The target was a STAS domain-containing protein.

Target sequence: MEITTTEIENIQIIKISGRIDSSTAPDAEETLRGYAQSEEGPVIIDGSELKYISSGGLRVLLTIEKEIAKEGRHIILCSLRPDVEKIFRLTGFSSIFSIHPSIDAAVAHLRG

Starting minibinder sequence: MLEELERIIEENRKRAEVGIRYFRRDMENKGKLSEKAADRAFDAMLLPADLAIRYEAVKEEEAA

The predicted pose of the binder on its target:
């Protein structure tokens, strides 16, 4: 499991690669919190290489969302693989997290 | 196994929806839920999420 960042038009994009499971979830939470604290806007997560997420991984996202919501900020997910996105739809989490088909779509949503 | 998982997910879906609606409303009001209330909402939301993750894993194995 790897978490990296890139910047597109002064917007930080957080890319999660591999699997978020019970063994990697604590590290993912710490890393995501660090990136979220270094920014003042929405937390944009590129899931194009996210192959698996456990319920523990979903709890990490809920935890970060709760923390940044206090500042009026939210998590935006993009480029989720179909099997991962299906988890969000089946559970209703797609009503909690803003989900977009691509980074470009997510950036466009923010601007407008 | 898939039919059993689907049934259990549906049986818990209404409680999860209440938790989701409650959490979503709180996020729109800048996150004022107490830690205890948030934990309860997360637990309700995550039970069917865990089952849905199992469902996709079983479905993938049967397709292989």
């Amino acid at each position: 499991m790897e978490i990296t960042t890139t910047e597109i038009e002064n917007i930080q994009i957080i890319k999660i690669s591999g699997r978020i499971d019970s063994s990697t979830a604590p590290d993912a939470e710490e890393t995501l919190r660090g990136y979220a604290q270094s920014e003042e806007g929405p937390v944009i997560i590129d899931g194009s290489e996210l192959k698996y997420i456990s319920s523990g991984g979903l709890r990490v996202l809920l935890t970060i969302e709760k923390e940044i919501a206090k500042e009026g900020r939210h998590i935006i997910l993009c480029s989720l693989r179909p099997d991962v996105e299906k988890i969000f739809r089946l559970t209703g989490f797609s009503s909690i997290f803003s989900i977009h088909p691509s980074i470009d779509a997510a950036v466009a949503h923010l601007r407008g | 196994m898939l039919e059993e998982l689907e049934r259990i997910i549906e049986e818990n879906r209404k409680r999860a929806e209440v938790g989701i609606r409650y959490f979503r409303r709180d996020m729109e009001n800048k996150g004022k839920l107490s830690e205890k209330a948030a934990d309860r909402a997360f637990d309700a939301m995550l039970l069917p999420a865990d089952l849905a993750i199992r469902y996709e894993a079983v479905k993938e194995e049967e397709a292989a």

All structures and binding outcomes described here were predicted by computation, and none was measured.

Following the swap of binder Lys30 to Met, the target was predicted to be bound less well than by the starting design. Lys30, in a binder loop, had rested against target Lys70. The mutant could not be placed reliably on the target, so no new contacts were available to explain the loss. The starting sequence remained the working design.

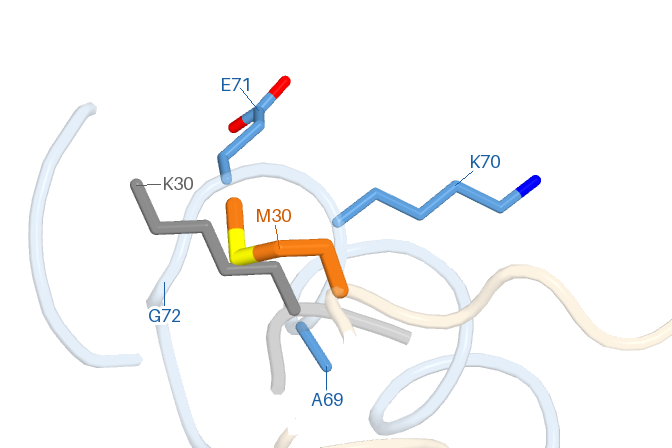
Binder Lys30 to Met, with the old side chain in gray, the new one in orange, and target Ala69, Lys70, Glu71 and Gly72 in blue. The close-ups each come from a single predicted structure, whose polar contacts are dashed; a bond that most other predictions lack is treated as absent in the text.

The binder carrying Ile53 to Ser fell far short of the working design in predicted binding. From the second helix, Ile53 had packed against target Tyr52, Ser54, Ser55 and Ile87. A small polar serine probably could not cover this patch, although the mutant's position on the target was too uncertain to confirm that. Ile53 was kept.

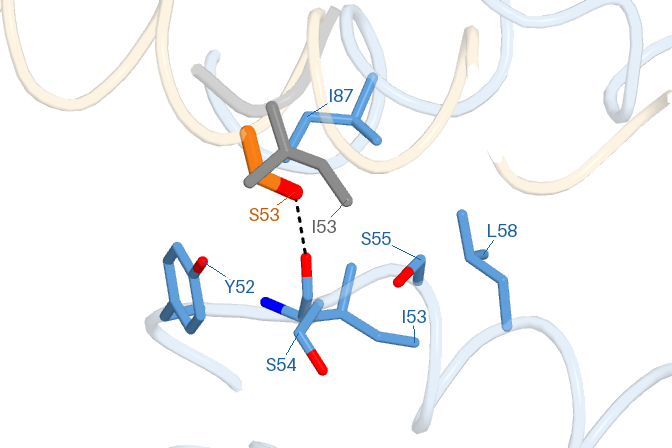
Binder Ile53 to Ser, with target residues including Tyr52, Ser54, Ser55 and Ile87.

As a variant of the working design, the double mutant Asp26 to Tyr and Ala64 to Gln was a stronger predicted binder. Asp26, in the first helix, had made no lasting contact, whereas the tyrosine lay against target Lys66. Position 64, at the binder's C terminus, had no stable contact before or after. Elsewhere, binder Met27 reached target His74, binder Lys30 reached target Gly72, and binder Glu35 formed a salt bridge with target Lys70, while binder Ala38 left target Lys66. An aromatic ring on the lysine's hydrocarbon stem was a plausible source of the gain, but neither swap was tested alone. Both entered the working design.

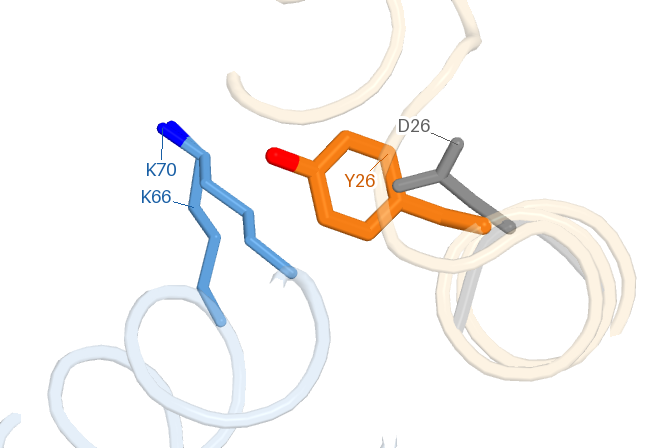
Binder Asp26 to Tyr, with target Lys66 and Lys70.

The computed verdict on Glu35 to Met was reduced binding. This glutamate in the binder's second helix had formed salt bridges with target Lys66 and Lys70; methionine only packed against Lys66. Binder Tyr26 gained a hydrogen bond to the backbone of target Lys66 and replaced binder Met27 against target Ala69, while binder Leu46 lost touch with target Phe93. The paired lysines appeared to favor a negative partner, and Glu35 was retained.

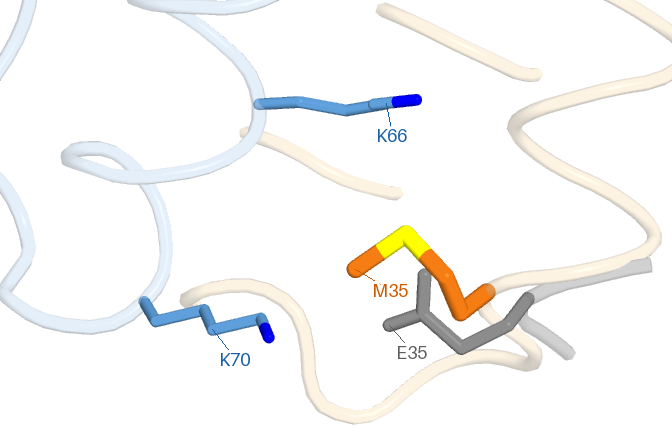
Binder Glu35 to Met, with target Lys66 and Lys70.

When Met45 to Ile was introduced, the modelled complex was about as tight as before. Methionine had reached from the second helix to target Leu62, Phe93 and Ile96. The shorter, branched isoleucine touched only Phe93, which binder Leu46 no longer contacted. Keeping a hydrophobic residue here may have sufficed despite the sparser packing. The swap was not adopted.

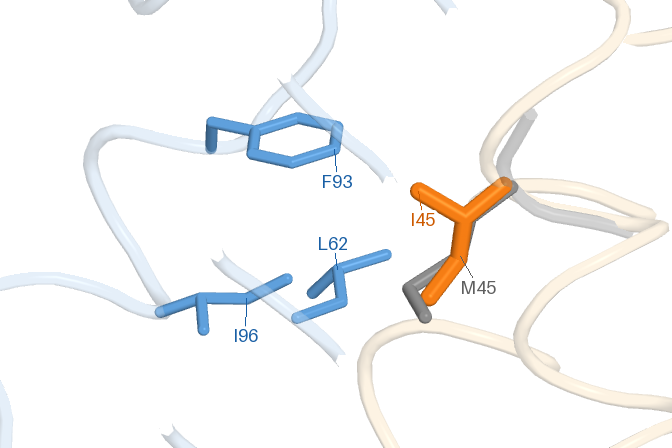
Binder Met45 to Ile, with target Leu62, Phe93 and Ile96.

Ala49 to Pro together with Ile53 to Phe was strongly unfavorable for predicted binding. In the binder's second helix, Ala49 had touched target Thr91, and Ile53 had covered target Tyr52, Ser54, Ser55 and Ile87. Neither replacement held a stable contact. Binder Asp50 lost its packing against target Ser55 and binder Glu56 its salt bridge with target Lys86, while binder Glu6 met target Leu90. Proline may have distorted the helix, or the phenyl ring may have been too bulky; their effects could not be separated. Both were discarded.

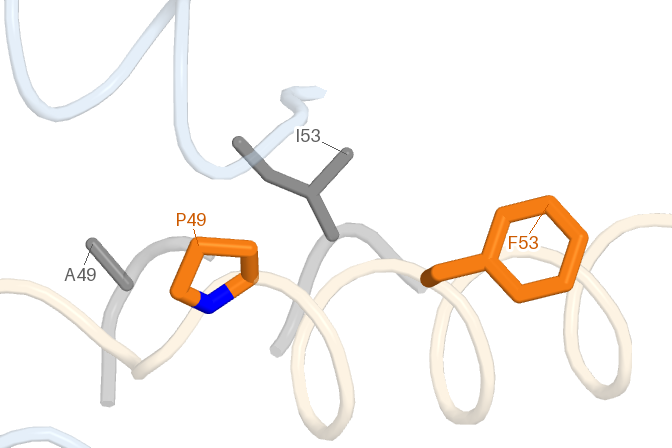
Binder Ala49 to Pro and Ile53 to Phe, with the previous binder superimposed on the new pose and no target residue near enough to draw.

After the swap of Phe42 to Tyr, the target was expected to be held less tightly than by the working design. Phe42, in the second helix, had packed against target Leu62, Thr63 and Lys66. Tyrosine lay against target Arg59 and Leu62 and formed hydrogen bonds with Thr63 and the Arg59 backbone, while binder Met27 lost target His74. The new hydrogen bonds apparently did not repay the altered packing or the cost of taking a hydroxyl out of water. The swap was dropped.

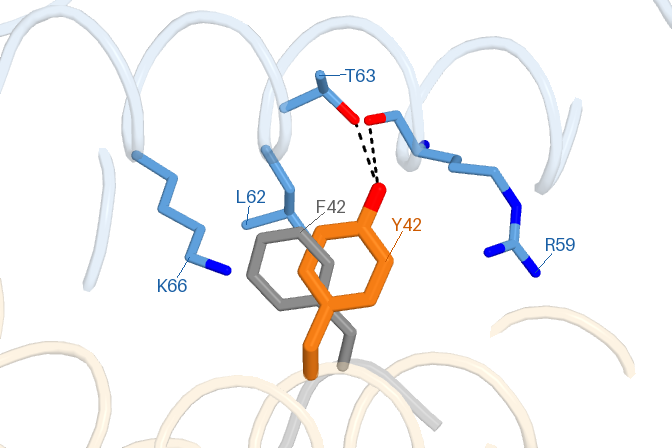
Binder Phe42 to Tyr, with target Arg59, Leu62, Thr63 and Lys66.

The mutant carrying Met27 to Phe underperformed the working design in modelled binding. Both side chains reached from the first helix to target Glu65, Ala69, His74 and Ile96, but their neighbors fared differently. Binder Phe23 lost target Glu65 and Ile96, and binder Arg24 lost its hydrogen bond to the backbone of target Ser95, although binder Tyr26 gained target Ala69. The rigid ring probably crowded a site that flexible methionine fitted, and Met27 stayed.

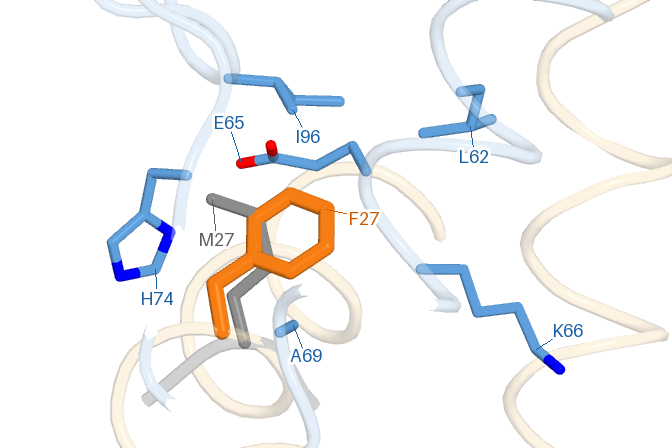
Binder Met27 to Phe, with target residues including Glu65, Ala69, His74 and Ile96.

Relative to the working design, the Phe42 to Ile mutant was predicted to be a stronger binder. Isoleucine kept the contact with target Leu62, gave up Thr63 and Lys66, and picked up Arg59. Tyrosine had also reached Arg59, so that contact alone was an unlikely explanation. A compact aliphatic side chain seemed to suit this site better than either aromatic ring. Ile42 was carried forward.

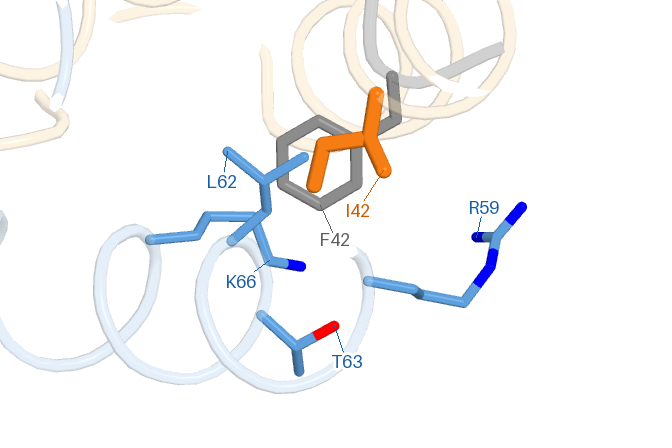
Binder Phe42 to Ile, with target Arg59, Leu62, Thr63 and Lys66.

For Asp43 to Asn, the prediction was essentially unchanged binding. The salt bridge from this second-helix position to target Arg59 became a hydrogen bond, suggesting that a neutral polar partner served the arginine about as well as a charged one. The working design kept Asp43.

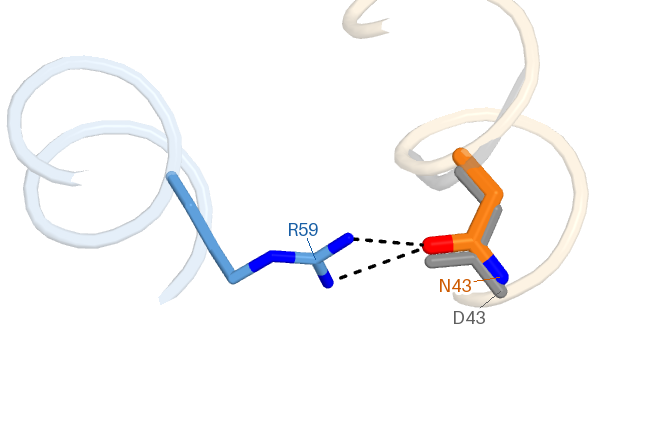
Binder Asp43 to Asn, with target Arg59.

When Phe23 to Asp and Met45 to Glu were introduced together, the predicted complex was far weaker. From the first and second helices respectively, Phe23 and Met45 had converged on target Leu62 and Ile96. Phe23 had also touched target Glu65 and Lys66, and Met45 target Phe93. No dependable binding orientation emerged for the mutant. Placing carboxylates against a hydrophobic patch was probably costly, though the share of each swap was unknown. Neither was kept.

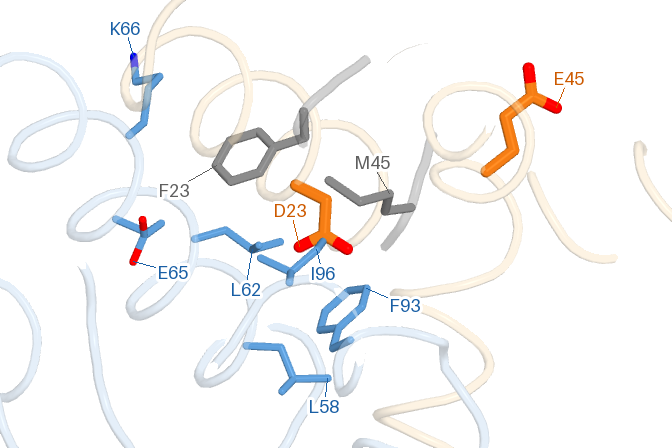
Binder Phe23 to Asp and Met45 to Glu, superimposed on the earlier design's pose, with target Leu58, Leu62, Glu65, Lys66, Phe93 and Ile96.

Asp43 to Glu was roughly neutral for computed binding. The longer acid preserved the salt bridge with target Arg59, whose flexible side chain could presumably accommodate the extra methylene. The working design was left unchanged.

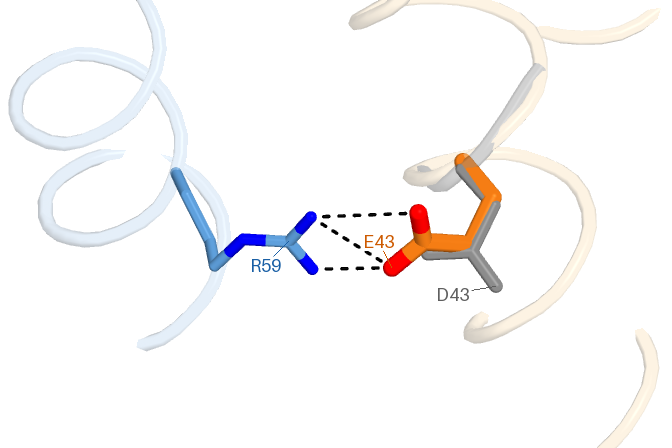
Binder Asp43 to Glu, with target Arg59.

Following the swap of Ala52 to Val, the target was predicted to be bound better than by the working design. Alanine, in the second helix, had only grazed target Leu90 and Thr91, whereas valine packed against both. Its added methyl groups probably filled a small gap. Binder Glu35 also gained packing against target Lys66. Val52 joined the working design.

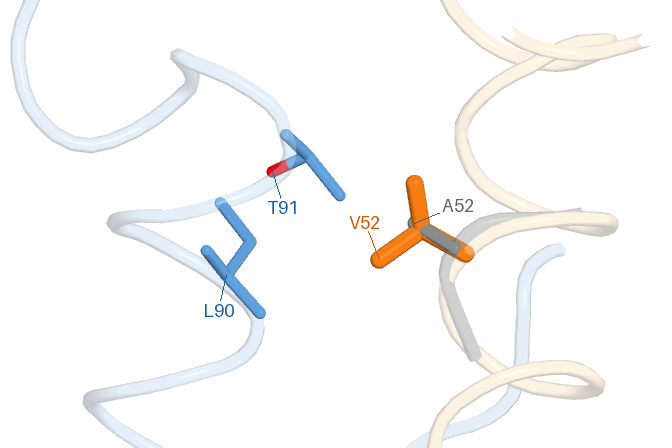
Binder Ala52 to Val, with target Leu90 and Thr91.

The binder carrying Pro48 to Phe outperformed the working design in predicted binding. Proline had made no persistent contact from the second helix, but phenylalanine rested on target Thr91. Binder Ala49 gained target Phe93 and binder Lys30 gained target Lys70, while binder Tyr26 left target Ala69, and binder Glu35 and Ala38 stopped packing against target Lys66. The benefit could have come from the ring's contact, from relieving the helix of a proline, or from both. Phe48 was carried forward.

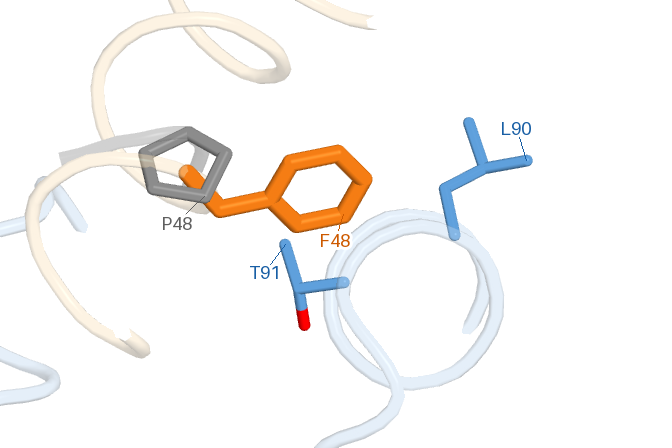
Binder Pro48 to Phe, with target Leu90 and Thr91.

As a variant of this updated working design, Asp43 to Glu was again an about equally effective binder in the model. Either acid formed the salt bridge with target Arg59, so side-chain length still seemed to matter little. Asp43 remained.

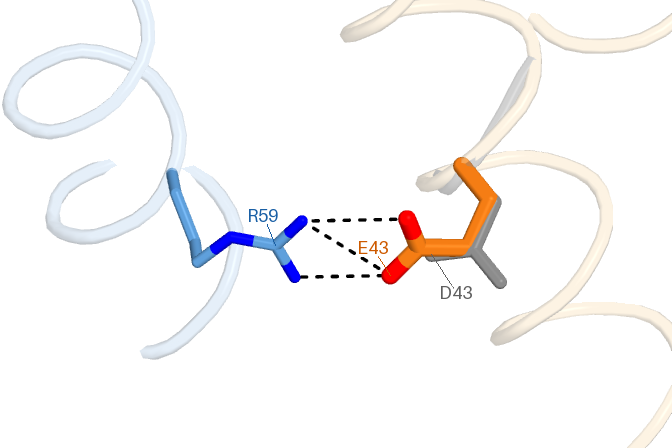
Binder Asp43 to Glu in the updated design, with target Arg59.

The modelled verdict on Arg24 to Glu was little change in binding. Arg24, in the first helix, had packed against target Ser95 and Ile96 and formed a hydrogen bond with the Ser95 backbone. Glutamate made only a hydrogen bond to Ser95, and binder Phe23 lost target Leu62. The contacts did not clearly explain why the lost packing cost so little. The swap was not adopted.

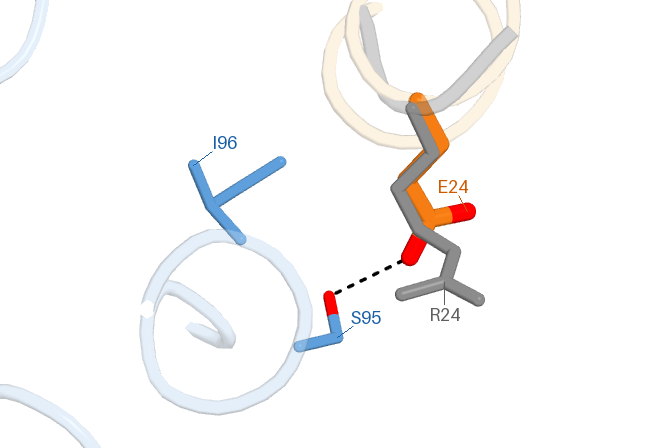
Binder Arg24 to Glu, with target Ser95 and Ile96.

When Glu56 to Arg was introduced, the predicted strength of the complex was much the same. Glu56, late in the second helix, had formed a salt bridge with target Lys86 and touched target Ile87 and Leu90. Arginine lay against Lys86, bringing like charges together, while binder Lys59 was no longer close to that lysine. Relief of one repulsion may have partly offset the other. Glu56 was retained.

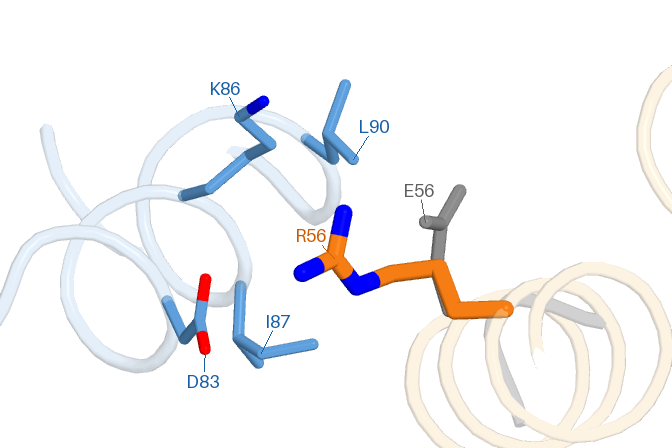
Binder Glu56 to Arg, with target Asp83, Lys86, Ile87 and Leu90.

The best design overall carried Asp26 to Tyr, Phe42 to Ile, Pro48 to Phe, Ala52 to Val and Ala64 to Gln. It was predicted to bind far better than the starting design, and its interface was modelled with confidence.

Final sequence: MLEELERIIEENRKRAEVGIRYFRRYMENKGKLSEKAADRAIDAMLLFADLVIRYEAVKEEEAQ

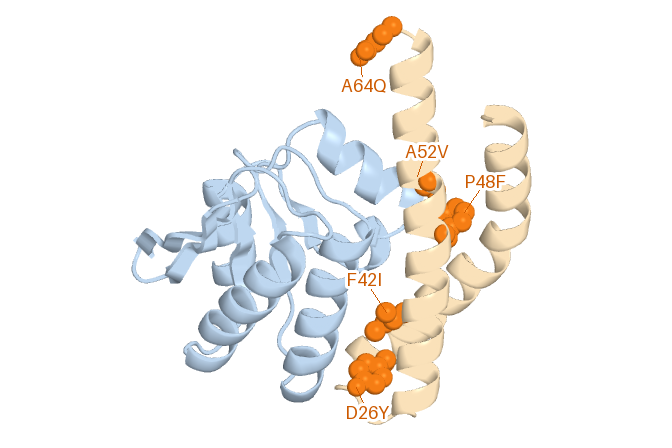
The whole final complex, with the target in pale blue, the binder in pale orange and the side chains that differ from the start as orange spheres.

Taken together, the predictions favored a hydrophobic binder face, formed by Phe23, Met27, Ile42, Met45 and Leu46, over the region around target Leu62, Phe93 and Ile96. Within that face, they preferred flexible methionine to phenylalanine at 27 and compact isoleucine to an aromatic ring at 42, and accepted methionine or isoleucine at 45. Further along the second helix, they favored Phe48 against target Thr91, Val52 against target Leu90 and Thr91, and Ile53 against target Ser54, Ser55 and Ile87. Target Lys66 and Lys70 were best served by an acid at binder position 35, probably helped by tyrosine at 26, whereas charge mattered little at binder positions 24, 43 and 56. The changes to avoid, by these predictions, were acids at 23 and 45 together, serine at 53, proline at 49 combined with phenylalanine at 53, and methionine in place of Lys30 or Glu35.